# Changing a nanobody against a bacterial DUF2442 protein

The target is a small bacterial protein containing a DUF2442 domain, and the sequence used may cover only that domain. The site spans several strands, their neighboring loops and a short helical stretch, with a cluster of acidic side chains.

Target sequence: MRKINAVRANDDWTLEIAFDDGAERRHDVKPLLGCEAFAGLKNIEIFRSIHNGGYFVEWDNEADLSADTLYIEGKVIQH

Starting nanobody: EVQLVESGGGVVQPGGSLRLSCAASGFSVGDNSVYWYRQAAGIERELIASIKRSGRTFYVDSVKGRFTISRDNSENTMYLQMNSLRAEDTGLYYCAKNLPLISSEFVTVENSYYWGQGTLVTVSS

Backbone model:
């Protein structure tokens, strides 16, 4: 199970995630905004409220994404 | 001012039970997601259980079926009932509540929450 060291919510509805094994990902949340569970994240202030739970991220409206989803579906960050 | 005070920790033998309490002030446990984390020596805090504002609960696999999170809104207190305790359950147990985050910075587990001081649980034979 992947563990999230750090996450940042960007103003373009993307996440930058650093995992405990040194992997880094960028995840675009915009495709999820059409789903009822994530529709509240269309409000940028709610999107900015991201909390790092370790094995998941969670927003104030209780939407969440697992670390494994972010690892598998996120794009590898190029430096 | 948000405060969380854990209690109920102690020394117990394997197979034993403990009930932890988290007395909250500055917010209502019924209106917020609240969490139990634990920290063993030399490792980072890790989530063990949560209860959402909605009442939905979550448990990590290692405690599922043995631990039960609950809350009492009239006492503004969250609980963790721990049964069938094992040596690997030894650690400092924290309750937690979401900080009001302002974006643009990387967030860690440590800076995502208000934390209590912790209550020590030792499971030893």

All structures and effects on binding here are computational predictions, presumably reasonable but not measured. Numbering runs sequentially along each chain, without an antibody scheme.

At the start, the binder's CDR1 and CDR2 loops face the target's acidic E58, D60, E62 and D64. CDR3 covers target R48, H51, N52 and the strand from A6 to R8, while the framework reaches target K3, G53, Y55 and F56. Each step changes the best design so far and is compared with it.

## L to Y at position 99 and Y to F at position 113

What happens when CDR3 gains one tyrosine and trades another for phenylalanine? The pair is expected to make little difference and is set aside. Binder position 99 hydrogen-bonds to target H51 through its backbone, which either residue can supply. Position 113 only grazes target N52 and G53, with or without its hydroxyl.

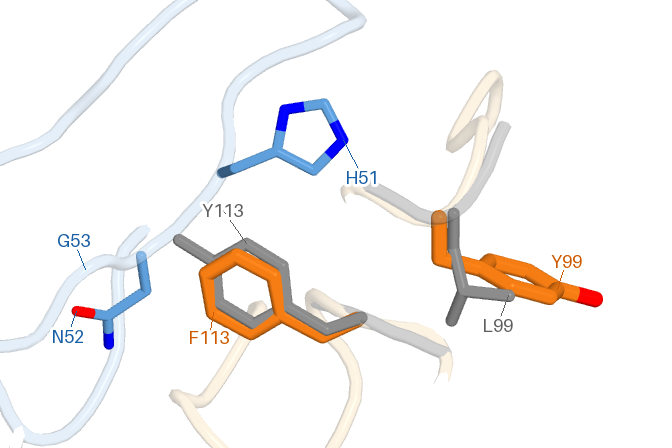
L to Y at position 99 and Y to F at position 113, with old side chains gray, new ones orange, and target H51, N52 and G53 blue. These views use one predicted model apiece and draw its polar contacts as dashes; the description keeps to bonds found in a majority of the models.

## V to T at position 109

Does a hydroxyl matter at this CDR3 position? Predicted binding stays about level, so valine remains. Binder V109 rests against target N52, whereas the similarly shaped threonine hydrogen-bonds to that residue's backbone, apparently an even trade.

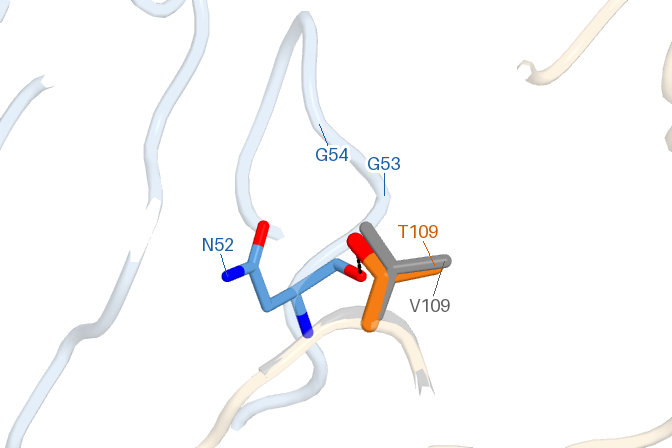
V to T at position 109, beside target N52, G53 and G54.

## F to W at position 106

How does a larger aromatic ring fare in CDR3? It is expected neither to help nor to hurt, and phenylalanine stays. Both rings lie against target A6, V7, R8 and E16, so the extra bulk covers much the same patch.

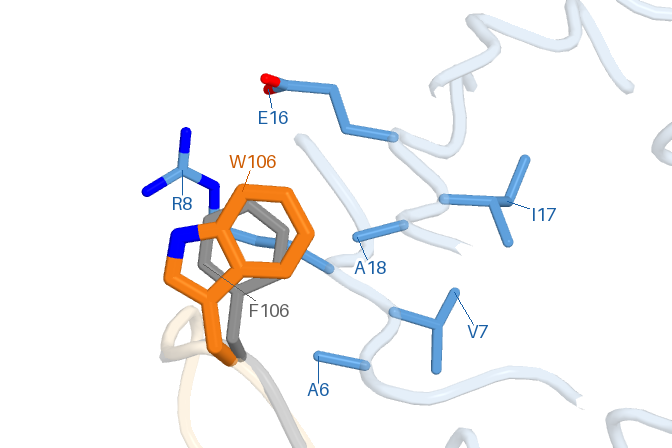
F to W at position 106, with target A6, V7, R8 and E16.

## K to N at position 52 and S to Q at position 112

What if CDR2 and CDR3 each receive an amide side chain? This is expected to hurt, and neither change is kept. Binder K52 forms salt bridges with target E58 and D64, which a short, neutral asparagine cannot do. Binder Q112 retains serine's hydrogen bond to the backbone of target N52 but gives up its packing against H51. The missing charge is a plausible cause, though the two effects cannot be separated.

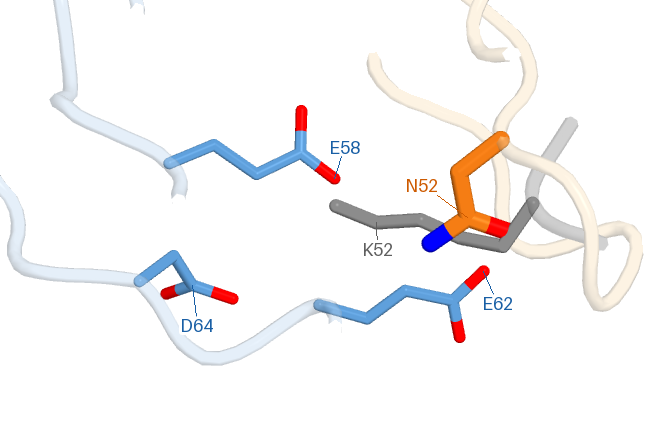
K to N at binder position 52, facing target E58, E62 and D64.

## S to R at position 112

Can a long, charged side chain replace this serine? Arginine is expected to hurt badly and is dropped. Binder S112 nestles against target H51 and bonds to the backbone of target N52. With arginine, the complex cannot be modelled reliably, so crowding is only an inference.

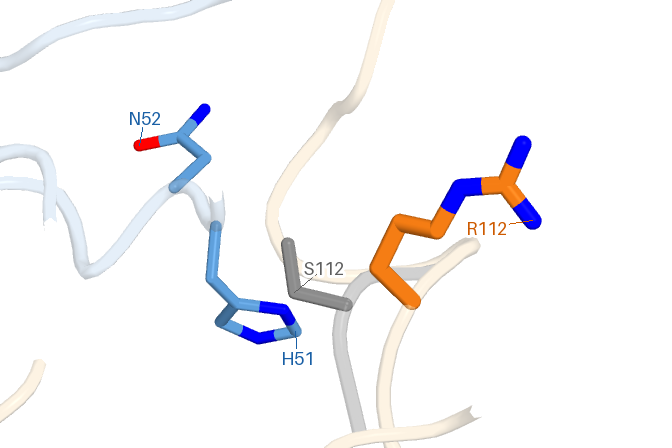
S to R at position 112, near target H51 and N52.

## S to H at position 54 and V to A at position 109

What comes of enlarging a CDR2 residue while trimming one in CDR3? Together they are expected to hurt, so both are discarded. Binder position 54 only brushes target E62 either way, while A109 loses most of valine's contact with target N52. Framework Y37 also loses its hydrogen bond to target G53. Lost packing may matter, but neither change is tested alone.

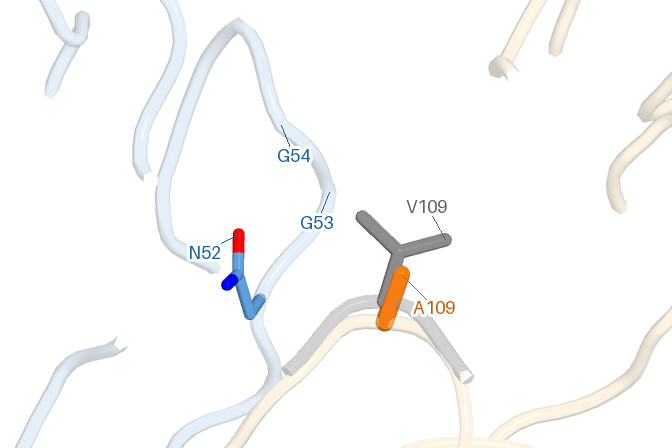
V to A at position 109, beside target N52, G53 and G54.

## S to A at position 112

Is small size all that this position needs? Apparently not: alanine is expected to hurt, and serine stays. Without the hydroxyl, the hydrogen bond to the backbone of target N52 disappears and contact with target H51 becomes faint. Serine probably suits this spot by being both compact and able to bond.

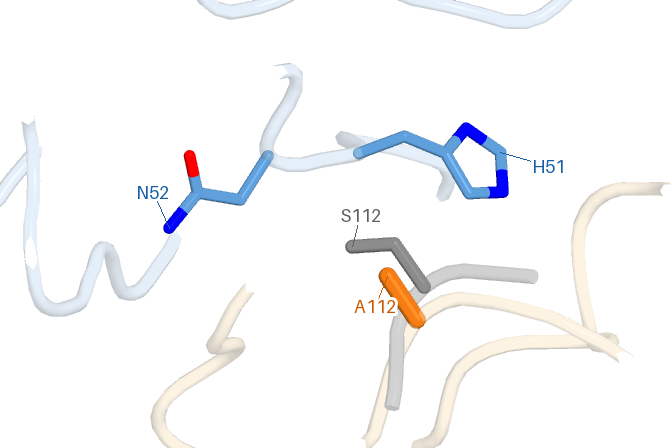
S to A at position 112, with target H51 and N52.

## S to T at position 104

What does an extra methyl group do here in CDR3? It is expected to help, and this becomes the best design so far. Binder S104 only skims target R8 and A9, whereas T104 settles against target R48. The methyl may give the arginine's long side chain more surface to lean on. Binder Y113 also gains packing against target N52.

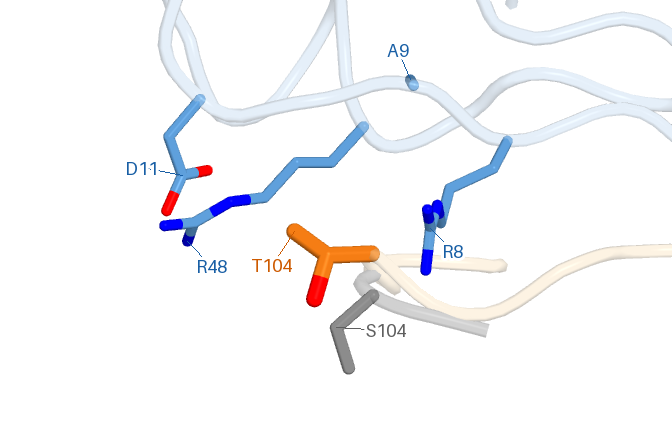
S to T at position 104, among target R8, A9, D11 and R48.

## F to E at position 106

Could an acidic side chain stand in for the CDR3 ring? The change is expected to hurt and is left behind. Of the patch formed by target A6, V7, R8 and E16, glutamate packs against A6 alone. It lacks the ring's broad face, and target E16 may repel it despite the positive R8 nearby.

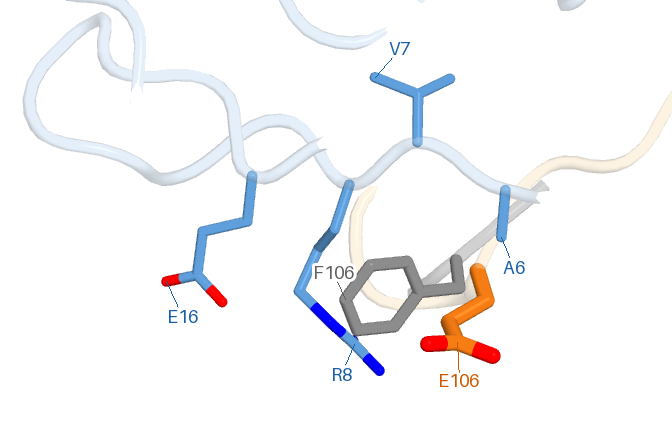
F to E at position 106, with target A6, V7, R8 and E16.

## S to T at position 103

How about another threonine beside binder T104? This one is also expected to help, and it is carried forward. Both serine and threonine hold target R48 through a hydrogen bond between backbones, so the local contacts do not explain the gain. Threonine's branching might steady CDR3. Elsewhere, the backbone of framework R45 gains a hydrogen bond to target K3.

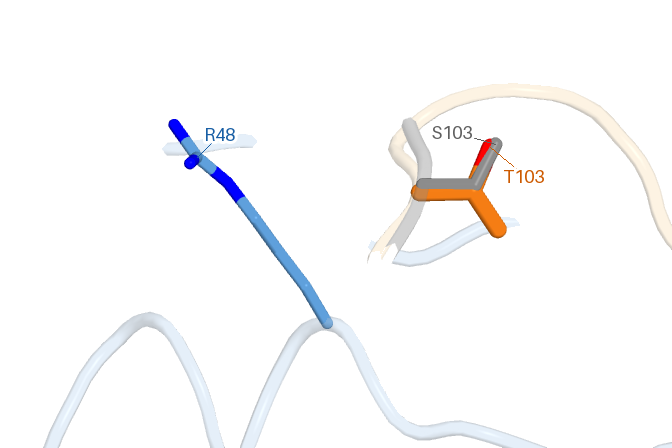
S to T at position 103, next to target R48.

## F to W at position 106, alongside T103 and T104

Does tryptophan behave differently with both threonines in place? Again the expected effect is about neutral, and phenylalanine is retained. The ring covers the same target residues as before. Binder I102 gains contact with target E45 while binder V107 loses packing against target V7, shifts that may cancel.

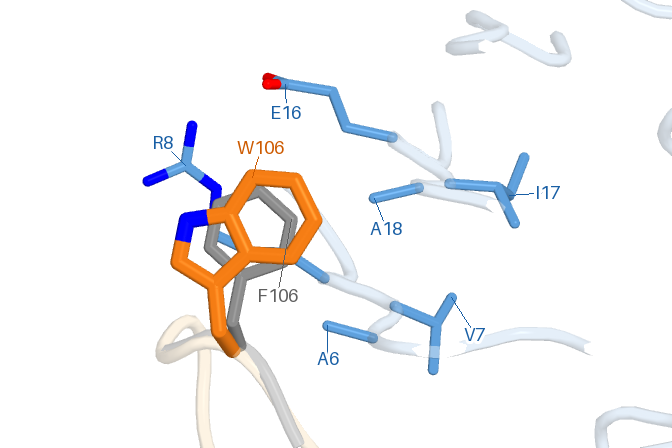
F to W at position 106, near target A6 to R8 and E16 to A18.

## S to Y at position 112

Would a hydroxyl on a ring serve as well as serine's? Tyrosine is expected to hurt severely and is rejected. Serine fits closely against target H51 and N52, while the tyrosine variant yields no trustworthy bound arrangement. The ring is presumably too bulky to put its hydroxyl in the same place.

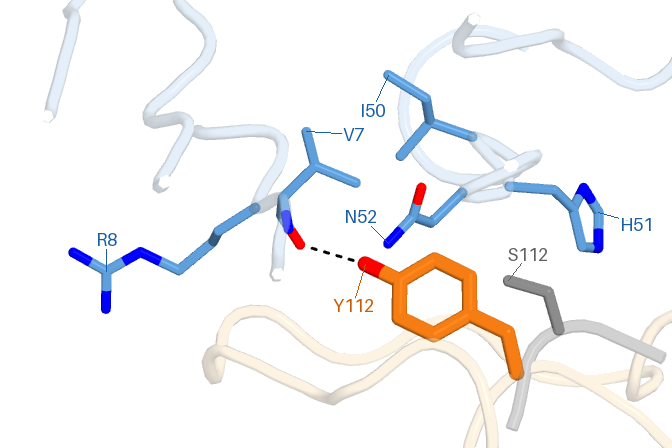
S to Y at position 112, with target V7, R8, I50, H51 and N52.

## N to Y at position 98

What does tyrosine do near the beginning of CDR3? It is expected to hurt, so it is not adopted. Binder N98 simply rests against target H51. Tyrosine keeps that contact, adds packing against target E58 and D60, and hydrogen-bonds to target S49, H51 and D60. These contacts do not account for the outcome, a reminder that a busier interface need not be a better one.

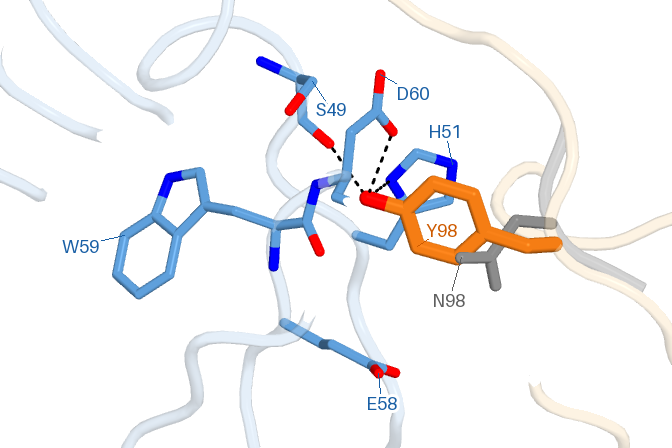
N to Y at position 98, among target S49, H51, E58 and D60.

## N to R at position 98 and I to N at position 102

What about arginine there, with asparagine farther along CDR3? The pair is expected to help, and both enter the best design so far. Binder R98 stays against target H51, forms salt bridges with target E58 and D60, and hydrogen-bonds to the backbone of D60. Position 102 lies against target R48 before and after. Charge pairing is an appealing explanation, although neither change can take the credit alone.

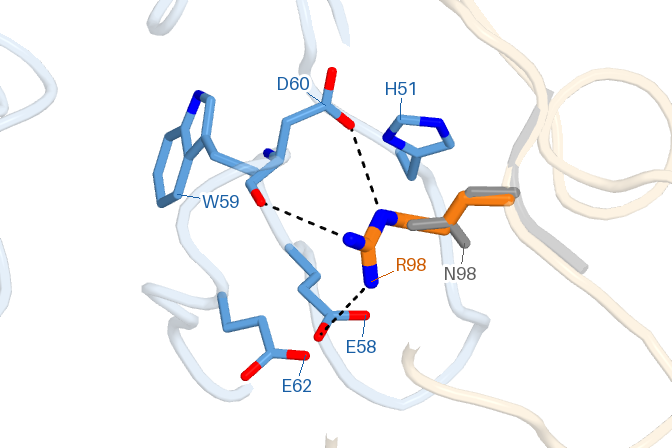
N to R at position 98, facing target H51, E58, D60 and E62.

## L to H at position 99 and T to Y at position 104

How does CDR3 take to rings at these positions? They are expected to hurt a great deal, and neither is kept. Binder H99 preserves the backbone bond to target H51, and Y104 still meets target R48. However, binder N102 and T103 both lose their hold on R48, suggesting that one or both rings displace the loop.

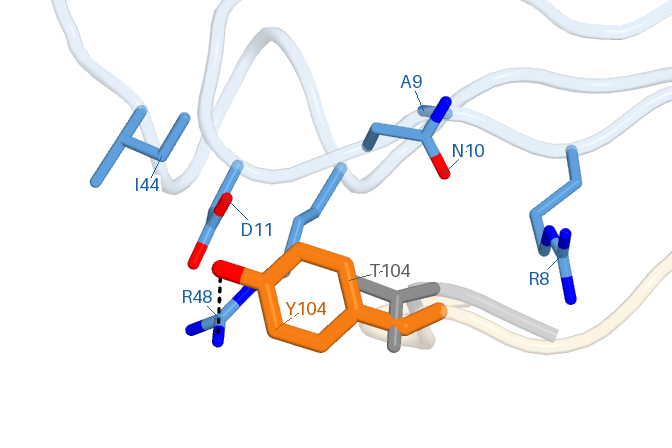
T to Y at position 104, with target R8, A9, D11 and R48.

## F to R at position 106 and S to Q at position 112

Can long polar side chains fill these CDR3 positions? The combination is expected to hurt sharply and is discarded. Binder R106 merely brushes the target strand that phenylalanine covers, whereas Q112 keeps serine's contacts with target H51 and N52. Framework E44 also loses its salt bridge to target K3. Losing the ring probably contributes, but glutamine may share the blame.

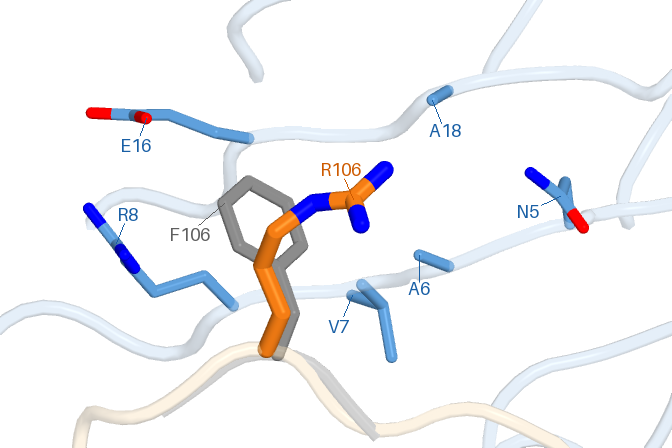
F to R at position 106, near target N5 to R8, E16 and A18.

## R to Y at position 53 and F to S at position 106

What if CDR2 gains a ring while CDR3 gives one up? This is expected to hurt, leaving the best design so far unchanged. Binder Y53 keeps arginine's packing and backbone hydrogen bond with target E62, but S106 scarcely reaches target A6, V7 and R8. Binder K52 also loses its salt bridge to target D64. The uncovered strand is a likely factor, though this step does not isolate it.

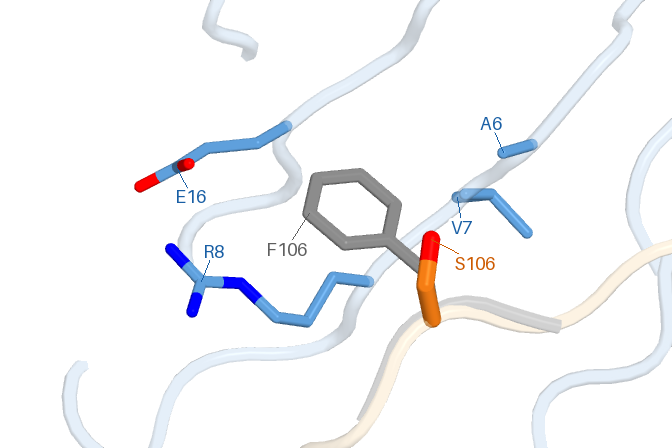
F to S at position 106, with target A6, V7, R8 and E16.

## The resulting design

The best design overall carries N to R at position 98, I to N at position 102, and S to T at positions 103 and 104. Together these changes are expected to help greatly relative to the start, and the interface is predicted with confidence.

Final sequence: EVQLVESGGGVVQPGGSLRLSCAASGFSVGDNSVYWYRQAAGIERELIASIKRSGRTFYVDSVKGRFTISRDNSENTMYLQMNSLRAEDTGLYYCAKRLPLNTTEFVTVENSYYWGQGTLVTVSS

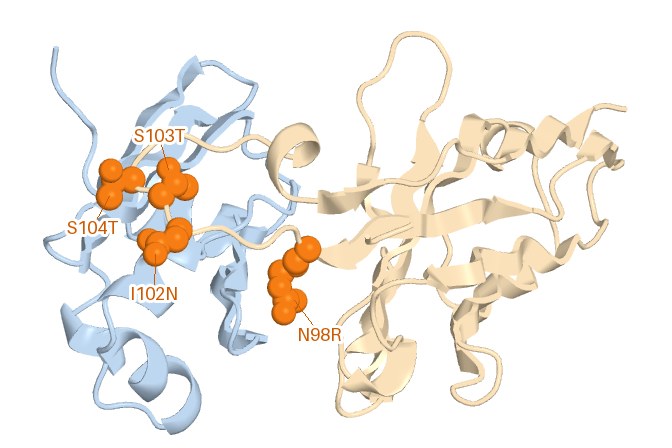
The whole final complex, with the target pale blue, the binder pale orange and the side chains that differ from the start as orange spheres.

## What this target wants from a binder

The predictions favor positive side chains facing the acidic cluster: binder K52 toward target E58 and D64, and binder R98 toward target E58 and D60, though the evidence for each comes from paired changes. Around target R48, they favor threonine at binder positions 103 and 104.

Binder position 106 is predicted to do best with an aromatic ring, phenylalanine or tryptophan, over target A6, V7, R8 and E16. Beside target N52, serine is preferred at position 112, and valine or threonine serves at 109. Backbone hydrogen bonds from binder positions 53, 99, 103 and 107 support the modelled interface, as do framework contacts with target K3, G53, Y55 and F56.

The predictions argue against removing the ring at 106, placing tyrosine at 98, or stripping the hydroxyl from 112, and strongly against arginine or tyrosine at 112. Paired changes also counsel caution about neutralizing binder K52, shrinking position 109, or combining histidine at 99 with tyrosine at 104.